# A nanobody against a CENP-V/GFA domain-containing protein

The target is a CENP-V/GFA domain-containing protein from Sphingomonadales.

Target sequence: MTSRIAHCHCRQLQITTSGEPYAVVMCHCRGCQQRTGAPFGVGAYFKLSDYKIAGKSNPYVRTGASGSPFENRFCPDCGTTVYWLTPFHPDGIGIATGCFEGDDLPAPSRSVWESERHQWVDVPAKDRWLEGRGGAKVAE

Starting nanobody, numbered sequentially rather than by an antibody scheme: QLQLVESGGGLVQAGGSLRLSCTASGSMRNSGWFRQGPGKEREFVAYILSSDGATYYADSVKGRFTISRDNAKNTLYLQMNSLKSEDTAVYYCAARTYENPPNIVWGKGTRVTVSS

A model of the two together, with the target as the first chain:
């Protein structure tokens, strides 16, 4: 079983995962752009049985692009947002892929909110949406 | 172990109203309602924050459903108005705990059937 570690900049907030994420999602919405300071965010999603968290985190709840609450969990010492909670993945968490040590996570299988995508950003996923899942799709 | 029990489901005609309740065995953090229709995946319906009472709704129910909670009674409510046949589902109460991580706990569900 693959074991991975994700952590904040100062390592105070850490997540140990086992096995593979059940989804890796590339999101172009403004909220994810603001969270990362980059033109998109990428989250790896793990179910409750597949992670353990150590260290303190503080919440910041924003309205997600789909209208649901998006609860960022950031390190109070260094400010890194390591994971988040969303009603769309109620039985798990999303972990910022950039917080993982190593480079062996699967590539994104889904891309959402491409209506906000910067034109120079290539998308490696086949399941592509202009908005959230269940909305308008990107034409092939 | 936080436990959640839904009540208030039943048969109602289209255009009608129904009020669901969810009684918790202890304090709930952020909490809400989800539903699963026949042959469909479970979907988000409504959510309320424990910190400031801010509410969130799926587009399909916005303006028709109202979530509220009574912290003294550890009870979460869903007022459903102007019901439609597509609202037919098993409705689940869910709450995050105050643990680290703030894991979700689910109720057993209560069935709502909207007849035309």
């Amino acid at each position: 079983m693959t074991s991975r570690i994700a952590h904040c900049h100062c390592r105070q907030l850490q997540i140990t995962t086992s096995g593979e994420p059940y989804a890796v999602v590339m999101c172009h919405c403004r909220g994810c752009q603001q969270r990362t300071g980059a033109p998109f965010g990428v989250g790896a999603y793990f179910k409750l049985s597949d992670y353990k968290i150590a260290g303190k985190s503080n919440p910041y709840v924003r309205t997600g692009a789909s209208g649901s609450p998006f609860e960022n969990r950031f390190c109070p010492d260094c400010g890194t947002t390591v994971y988040w909670l969303t009603p769309f993945h109620p039985d798990g968490i999303g972990i910022a892929t950039g917080c993982f040590e190593g480079d062996d996570l699967p590539a994104p299988s889904r891309s959402v909110w491409e209506s906000e995508r910067h034109q120079w950003v290539d998308v490696p996923a086949k399941d592509r949406w202009l908005e959230g899942r269940g909305g308008a799709k990107v034409a092939e | 172990q936080l436990q959640l029990v839904e009540s208030g489901g039943g048969l109602v005609q289209a255009g009608g109203s129904l009020r669901l309740s969810c009684t918790a065995s202890g304090s709930m953090r952020n909490s809400g309602w989800f539903r699963q229709g026949p042959g469909k995946e479970r979907e988000f319906v409504a959510y309320i924050l424990s910190s400031d009472g801010a509410t969130y709704y799926a587009d399909s129910v916005k303006g028709r459903f109202t979530i509220s909670r009574d912290n003294a009674k550890n009870t979460l409510y869903l007022q459903m108005n102007s019901l439609k046949s597509e609202d037919t589902a098993v409705y689940y109460c869910a709450a995050r705990t105050y643990e680290n991580p703030p894991n979700i706990v689910w109720g057993k569900g209560t069935r709502v059937t909207v007849s035309s």

All structures and effects on binding described here are computed predictions, not laboratory measurements.

## The surface around target P69 and P90

The binder with Y47M is predicted to be a far stronger hit than the starting design. Methionine rests against target P69, as tyrosine does, while binder Y56 gains target V61 and binder D59 settles against target S66 with a hydrogen bond between their backbones. The slimmer, flexible side chain may let this face seat more closely. This mutant becomes the working design.

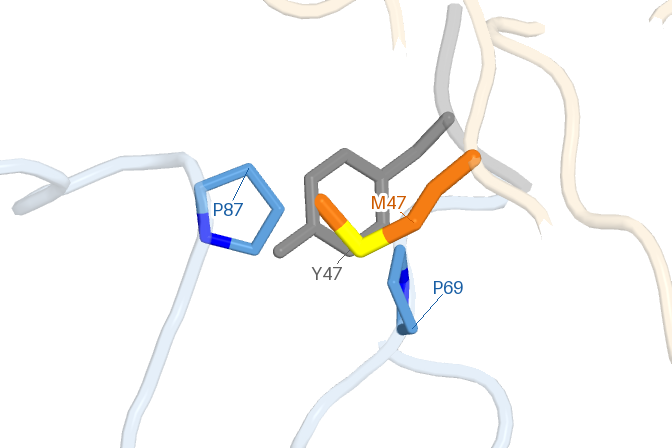
Y47M beside target P69 and P87, with the old side chain gray, the new one orange and target residues blue. These views use one predicted model apiece and draw its polar contacts as dashes; the discussion ignores those that don't recur across predictions.

Once Y56T+I104W is in the sequence, predicted affinity is far lower. In the working design, binder Y56 covers target V61 and P69, and binder I104 lies against target P90. The mutant has no reliable pose, so lost coverage at one site cannot be distinguished from added bulk at the other. Neither substitution is kept.

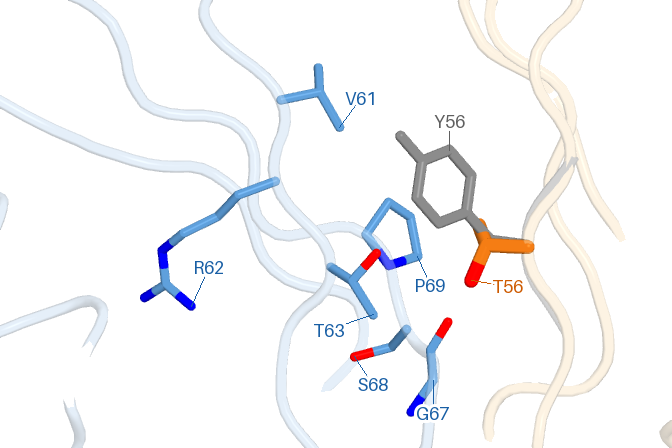
Y56T, overlaid on the earlier pose, near target V61, T63 and P69.

Y56R+I104Y is a large predicted loss for binding and is discarded. Arginine brings a charge to the nonpolar target pair V61 and P69, while tyrosine enlarges the side chain facing target P90. Either could be costly, but no dependable complex emerges to show which.

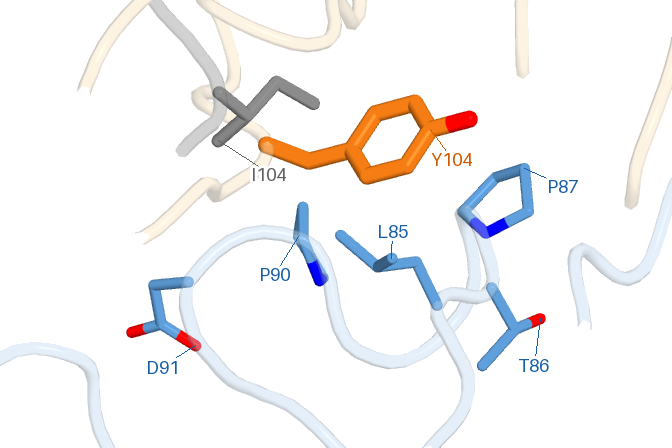
I104Y near target P87, P90 and D91.

## Binder positions 47 and 56 and the CDR3 loop

In simulations of the complex, the Y56F+P102A mutant is predicted to bind more favorably than the working design and replaces it. Binder F56 retains target V61 and P69 and adds T63. In CDR3, the binder's third variable loop, P102 only grazes target Y83 and L85, whereas A102 sits against target Y51. Binder P101 moves from target Y51 to R73, and binder N100 releases target I53 and G55. Removing a proline plausibly lets the loop resettle, although neither substitution can be credited alone.

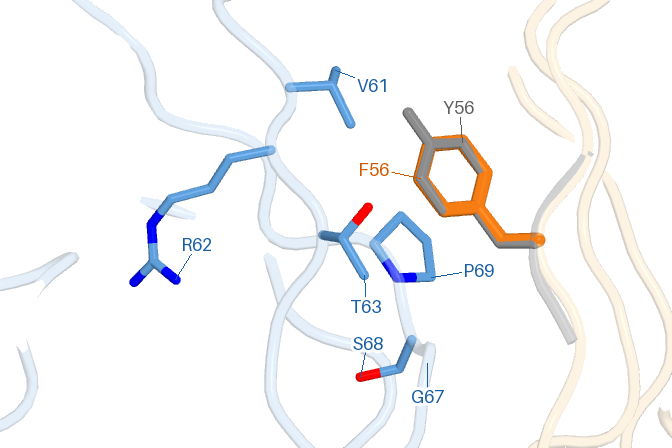
Y56F beside target V61, T63 and P69.

The binder with M47Y+I104W is predicted to be a hit comparable to the working design, which is retained. Binder Y47 keeps target P69, binder W104 keeps target P90 and hydrogen-bonds to its backbone, and both reach target P87. However, binder F44 trades target S68 and P69 for F88, and binder F56 loses target V61. These gains and losses may cancel.

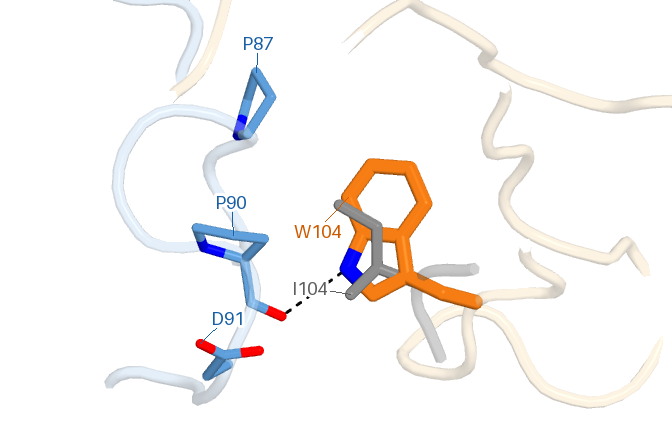
I104W beside target P87, P90 and D91.

With F56Y+I104W in the sequence, affinity is expected to be far lower, and the pair is dropped. Binder Y56 keeps target V61 and P69 but not T63. Binder W104 hydrogen-bonds to the target P90 backbone, while binder R96 loses its own bond there. Binder F34 also leaves that proline, and binder W106 loses its hydrogen bond to target D91. Tryptophan may displace its neighbors here, though its tolerance alongside M47Y suggests that context matters.

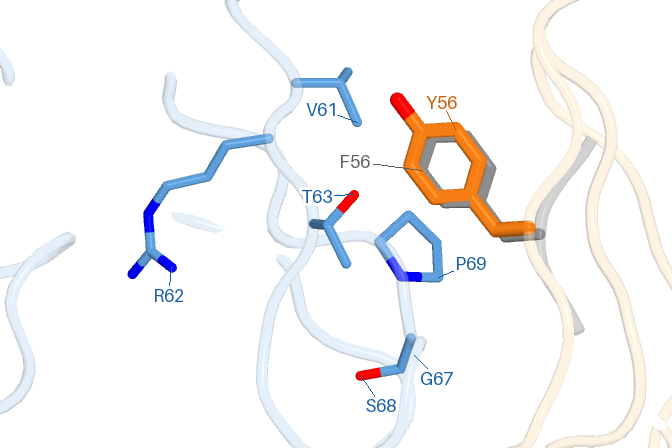
F56Y beside target V61, T63 and P69.

F56V+A102V is a large computed loss for binding and is not adopted. Valine offers less reach than phenylalanine across target V61, T63 and P69, and more bulk than alanine beside target Y51. Without a trustworthy pose, both explanations remain conjecture.

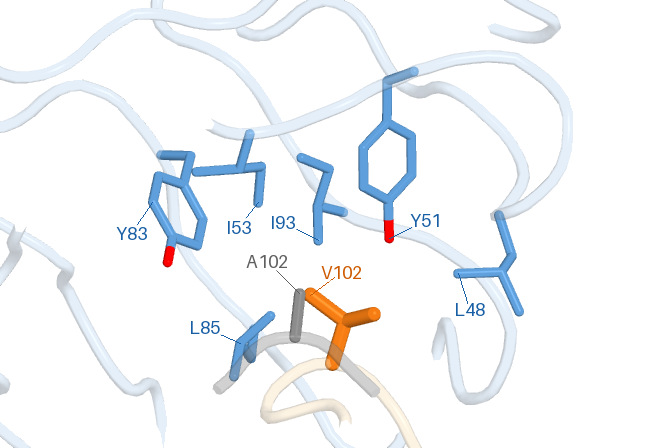
A102V near target Y51, I53, Y83 and L85.

In simulations, the R96V+N103Y mutant is predicted to bind far less favorably than the working design and is set aside. Binder R96 ordinarily lies along target L85 and hydrogen-bonds to the target P90 backbone, while binder N103 just brushes target L48. The mutant cannot be placed with confidence. A valine side chain cannot donate that hydrogen bond, but the larger tyrosine may also contribute.

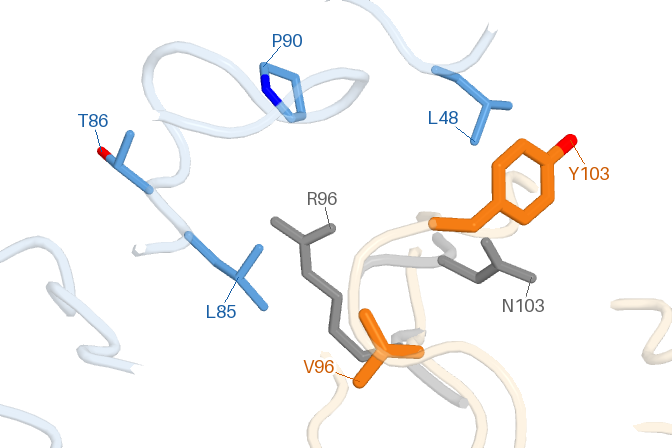
R96V+N103Y, overlaid on the earlier pose, near target L48, L85 and P90.

The binder with F56I+P101Y is a far weaker predicted hit than the working design, which stands. The substitutions remove the aromatic ring over target V61, T63 and P69 and the proline against target R73. A flat packing surface and loop rigidity could both matter, but the pose is too uncertain to tell.

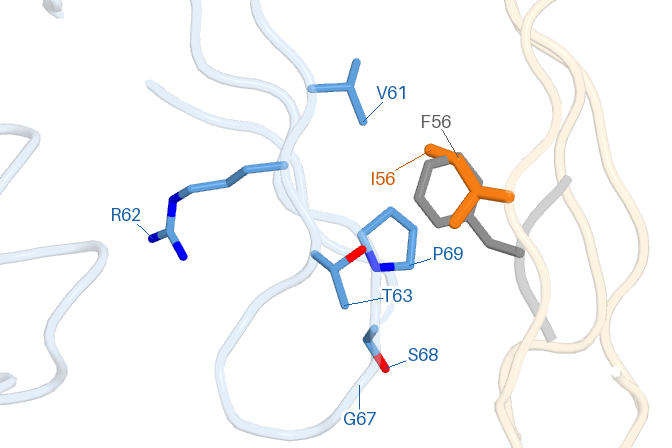
F56I near target V61, T63 and P69.

## Target E71, R73 and the Y51 patch

Once R29Y+F56Y is in the sequence, predicted affinity is higher, and this mutant becomes the working design. Binder R29 forms a salt bridge with target E71 but sits near the like charge of target R73. Y29 instead hydrogen-bonds to both and rests against the glutamate. Binder Y56 preserves the contacts with target V61, T63 and P69. Relief of charge repulsion is a plausible explanation, although the substitutions are not tested separately.

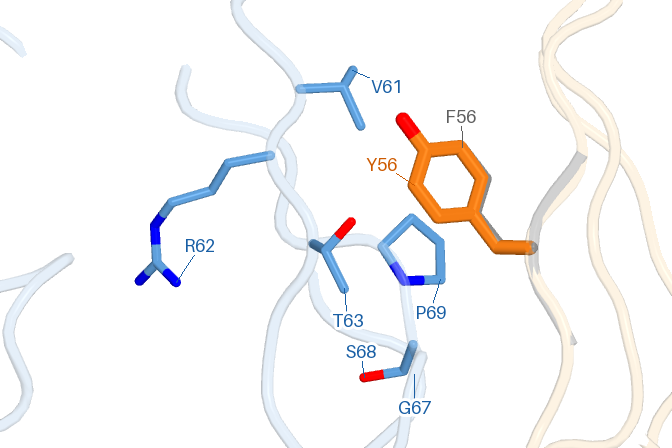
F56Y beside target V61, T63 and P69.

A102W is a predicted loss for binding, so alanine stays. Tryptophan extends the contact from target Y51 to I53 and Y83, but binder R96 loses its hydrogen bond to the target P90 backbone. The extra packing apparently fails to repay the disturbance elsewhere in the loop.

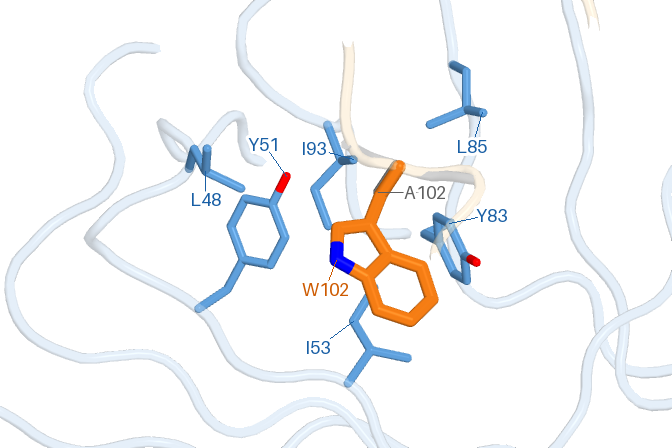
A102W beside target Y51, I53 and Y83.

In the simulated complex, the Y29N+L49Y mutant is predicted to bind less favorably than the working design and is not kept. The shorter binder N29 makes no lasting contact, giving up the hydrogen bonds to target E71 and R73. Binder Y49 keeps leucine's contact with target V61, adds P69 and hydrogen-bonds to E71, while binder Y56 loses target T63. Reaching the glutamate from position 49 seems insufficient compensation.

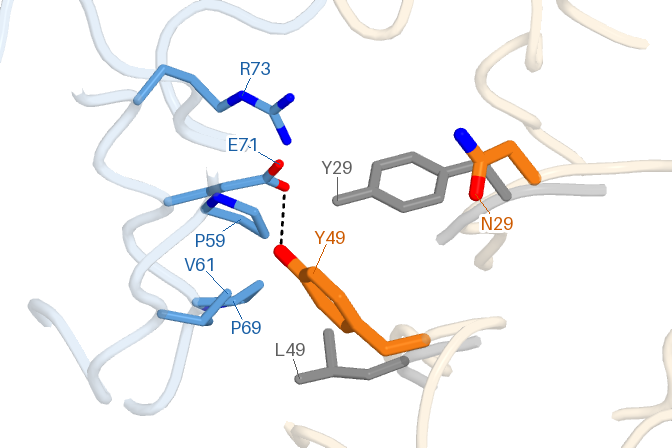
Y29N+L49Y near target V61, P69, E71 and R73.

## Target L85 and the adjoining loop

The binder with M47V+R96H is predicted to be a far weaker hit than the working design and is discarded. Binder residue 47 leaves target P69 for P87 and F88. Binder H96 only skims target P90, lacking arginine's hydrogen bond and its contact with target L85. Binder F44, L49 and Y56 also pick up target P87 or F88, while binder F44 loses target S68 and P69 and binder F34 loses target P87. Shortening both side chains appears to redistribute packing across this face.

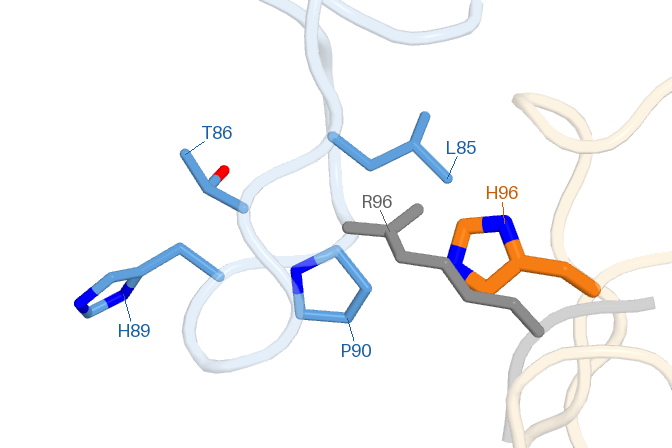
R96H near target L85, H89 and P90.

With P101M+N103W in place, modelled affinity is lower, and the working design is unchanged. Binder M101 exchanges proline's contact with target R73 for glancing ones with L48, Y51, I53 and L85, while binder W103 meets target L48 more fully than asparagine. The backbones of binder N100 and A102 gain hydrogen bonds to target Y83 and Y51, respectively. Binder R96 forms a salt bridge with target E71, but binder Y29 loses both target E71 and R73, which may outweigh the additions.

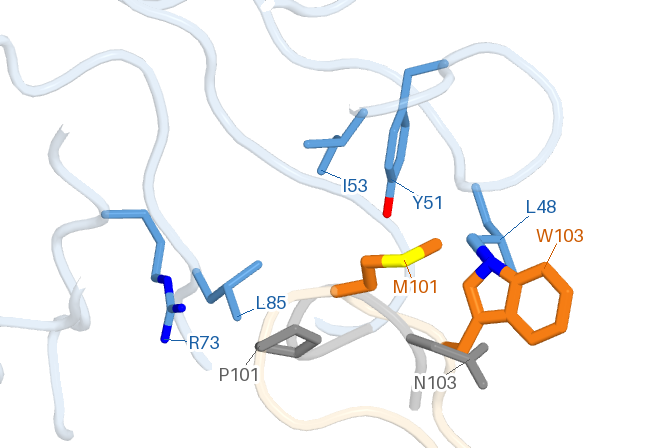
P101M+N103W near target L48, Y51, R73 and L85.

N30R+R96K is a large predicted loss for binding and is not carried forward. It alters two hydrogen-bonding residues, binder N30 at target E71 and binder R96 at the target P90 backbone. Arginine at 30 may be too long, and lysine lacks arginine's planar donor group, but there is no credible pose against which to check either idea.

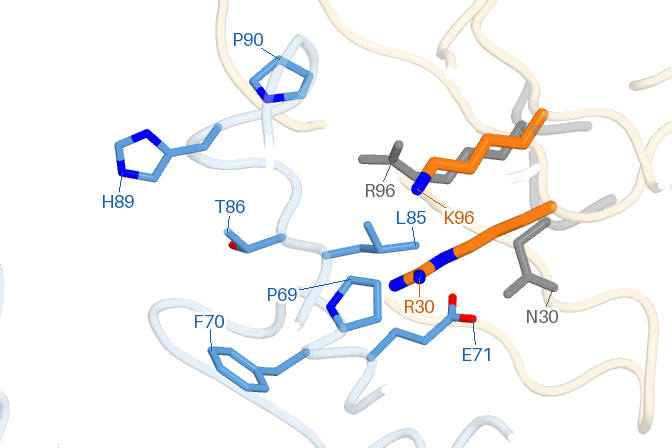
N30R+R96K, overlaid on the earlier pose, near target E71, L85 and P90.

## The target strands bearing V61 and P69

In simulations, the Y56W mutant is predicted to bind less favorably than the working design, so tyrosine remains. Tryptophan keeps target V61 and P69, adds S68 and replaces packing against T63 with a hydrogen bond. Meanwhile, binder F44 loses target S68, and binder D59 loses its packing and backbone hydrogen bond with target S66. The larger ring probably hinders the approach of its neighbors.

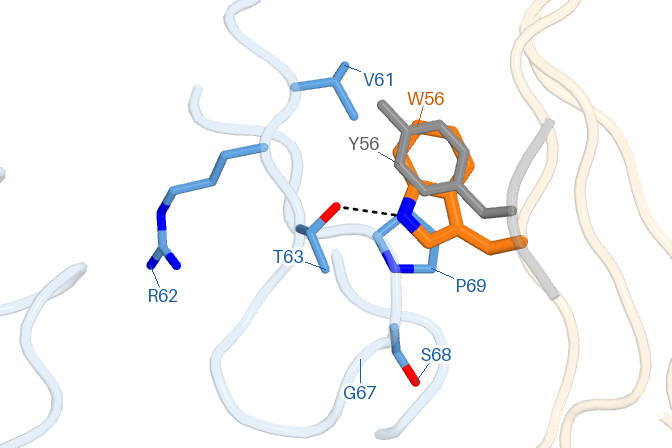
Y56W beside target V61, T63, S68 and P69.

The binder with L49F+A102P is a far weaker predicted hit than the working design and is dropped. The pose shifts, taking binder residue 49 from target V61 to P69 and P87, and binder residue 102 from target Y51 to R73. Binder N100 gains target K56 and S57, and binder P101 gains target I53. However, binder Y29 and D59 lose their hydrogen bonds to target R73 and S66, respectively, and binder Y56 leaves target V61. Added bulk, a stiffer loop or both may drive the shift.

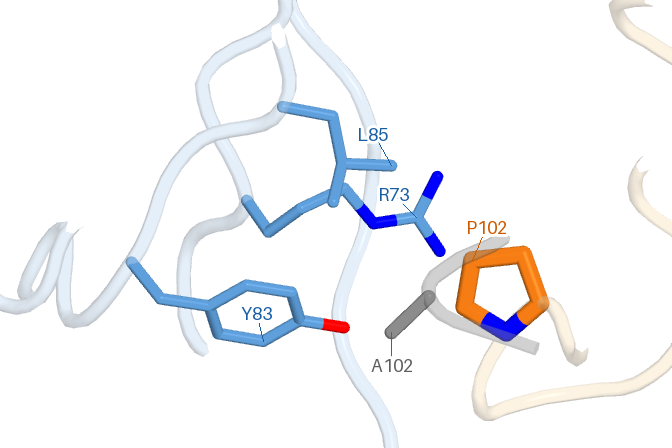
A102P, with the earlier binder overlaid on the new pose, near target R73, Y83 and L85.

## The interface as a whole

The best design carries R29Y+Y47M+P102A, with position 56 restored to tyrosine. Its interface is modelled with confidence, and it is predicted to bind far better than the starting nanobody.

Final sequence: QLQLVESGGGLVQAGGSLRLSCTASGSMYNSGWFRQGPGKEREFVAMILSSDGATYYADSVKGRFTISRDNAKNTLYLQMNSLKSEDTAVYYCAARTYENPANIVWGKGTRVTVSS

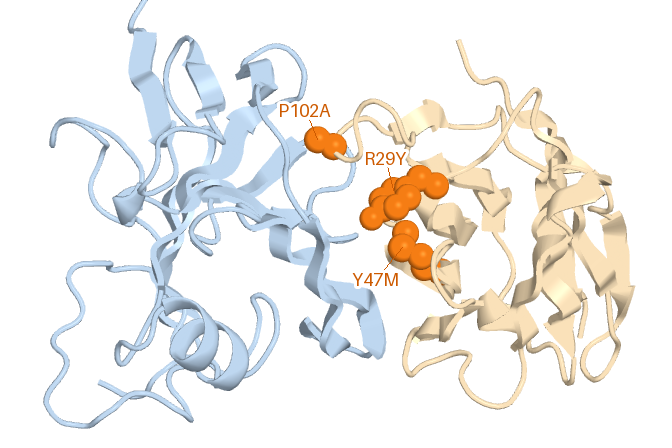
The final complex, with the target pale blue, the binder pale orange and side chains that differ from the start as orange spheres.

The predictions favor closely fitted, largely nonpolar packing over target V61, T63 and P69. On the binder, this means flexible methionine at 47, the only improvement isolated by a single substitution, with leucine at 49 and tyrosine or phenylalanine at 56. Binder F44 extends this surface, and the backbone of binder D59 pairs with that of target S66.

At target E71 and R73, the predictions favor neutral hydrogen-bonding side chains, with binder Y29 reaching both and N30 the glutamate. From target L85 to D91, the interface rests on the long hydrogen-bond donor R96 and the nonpolar F34, I104 and W106 of the binder. Target D91 also accepts a hydrogen bond from binder W106 and forms a salt bridge with binder R42. Small alanine suits binder position 102, against target Y51.

The models disfavor tryptophan at binder positions 56 and 102. Every mutant that replaces R96 or makes position 56 nonaromatic is predicted to bind far worse, and none with an aromatic residue at 104 improves, although all of these involve paired substitutions. Above all, the predictions argue against added bulk that wins local contacts at the expense of neighboring hydrogen bonds.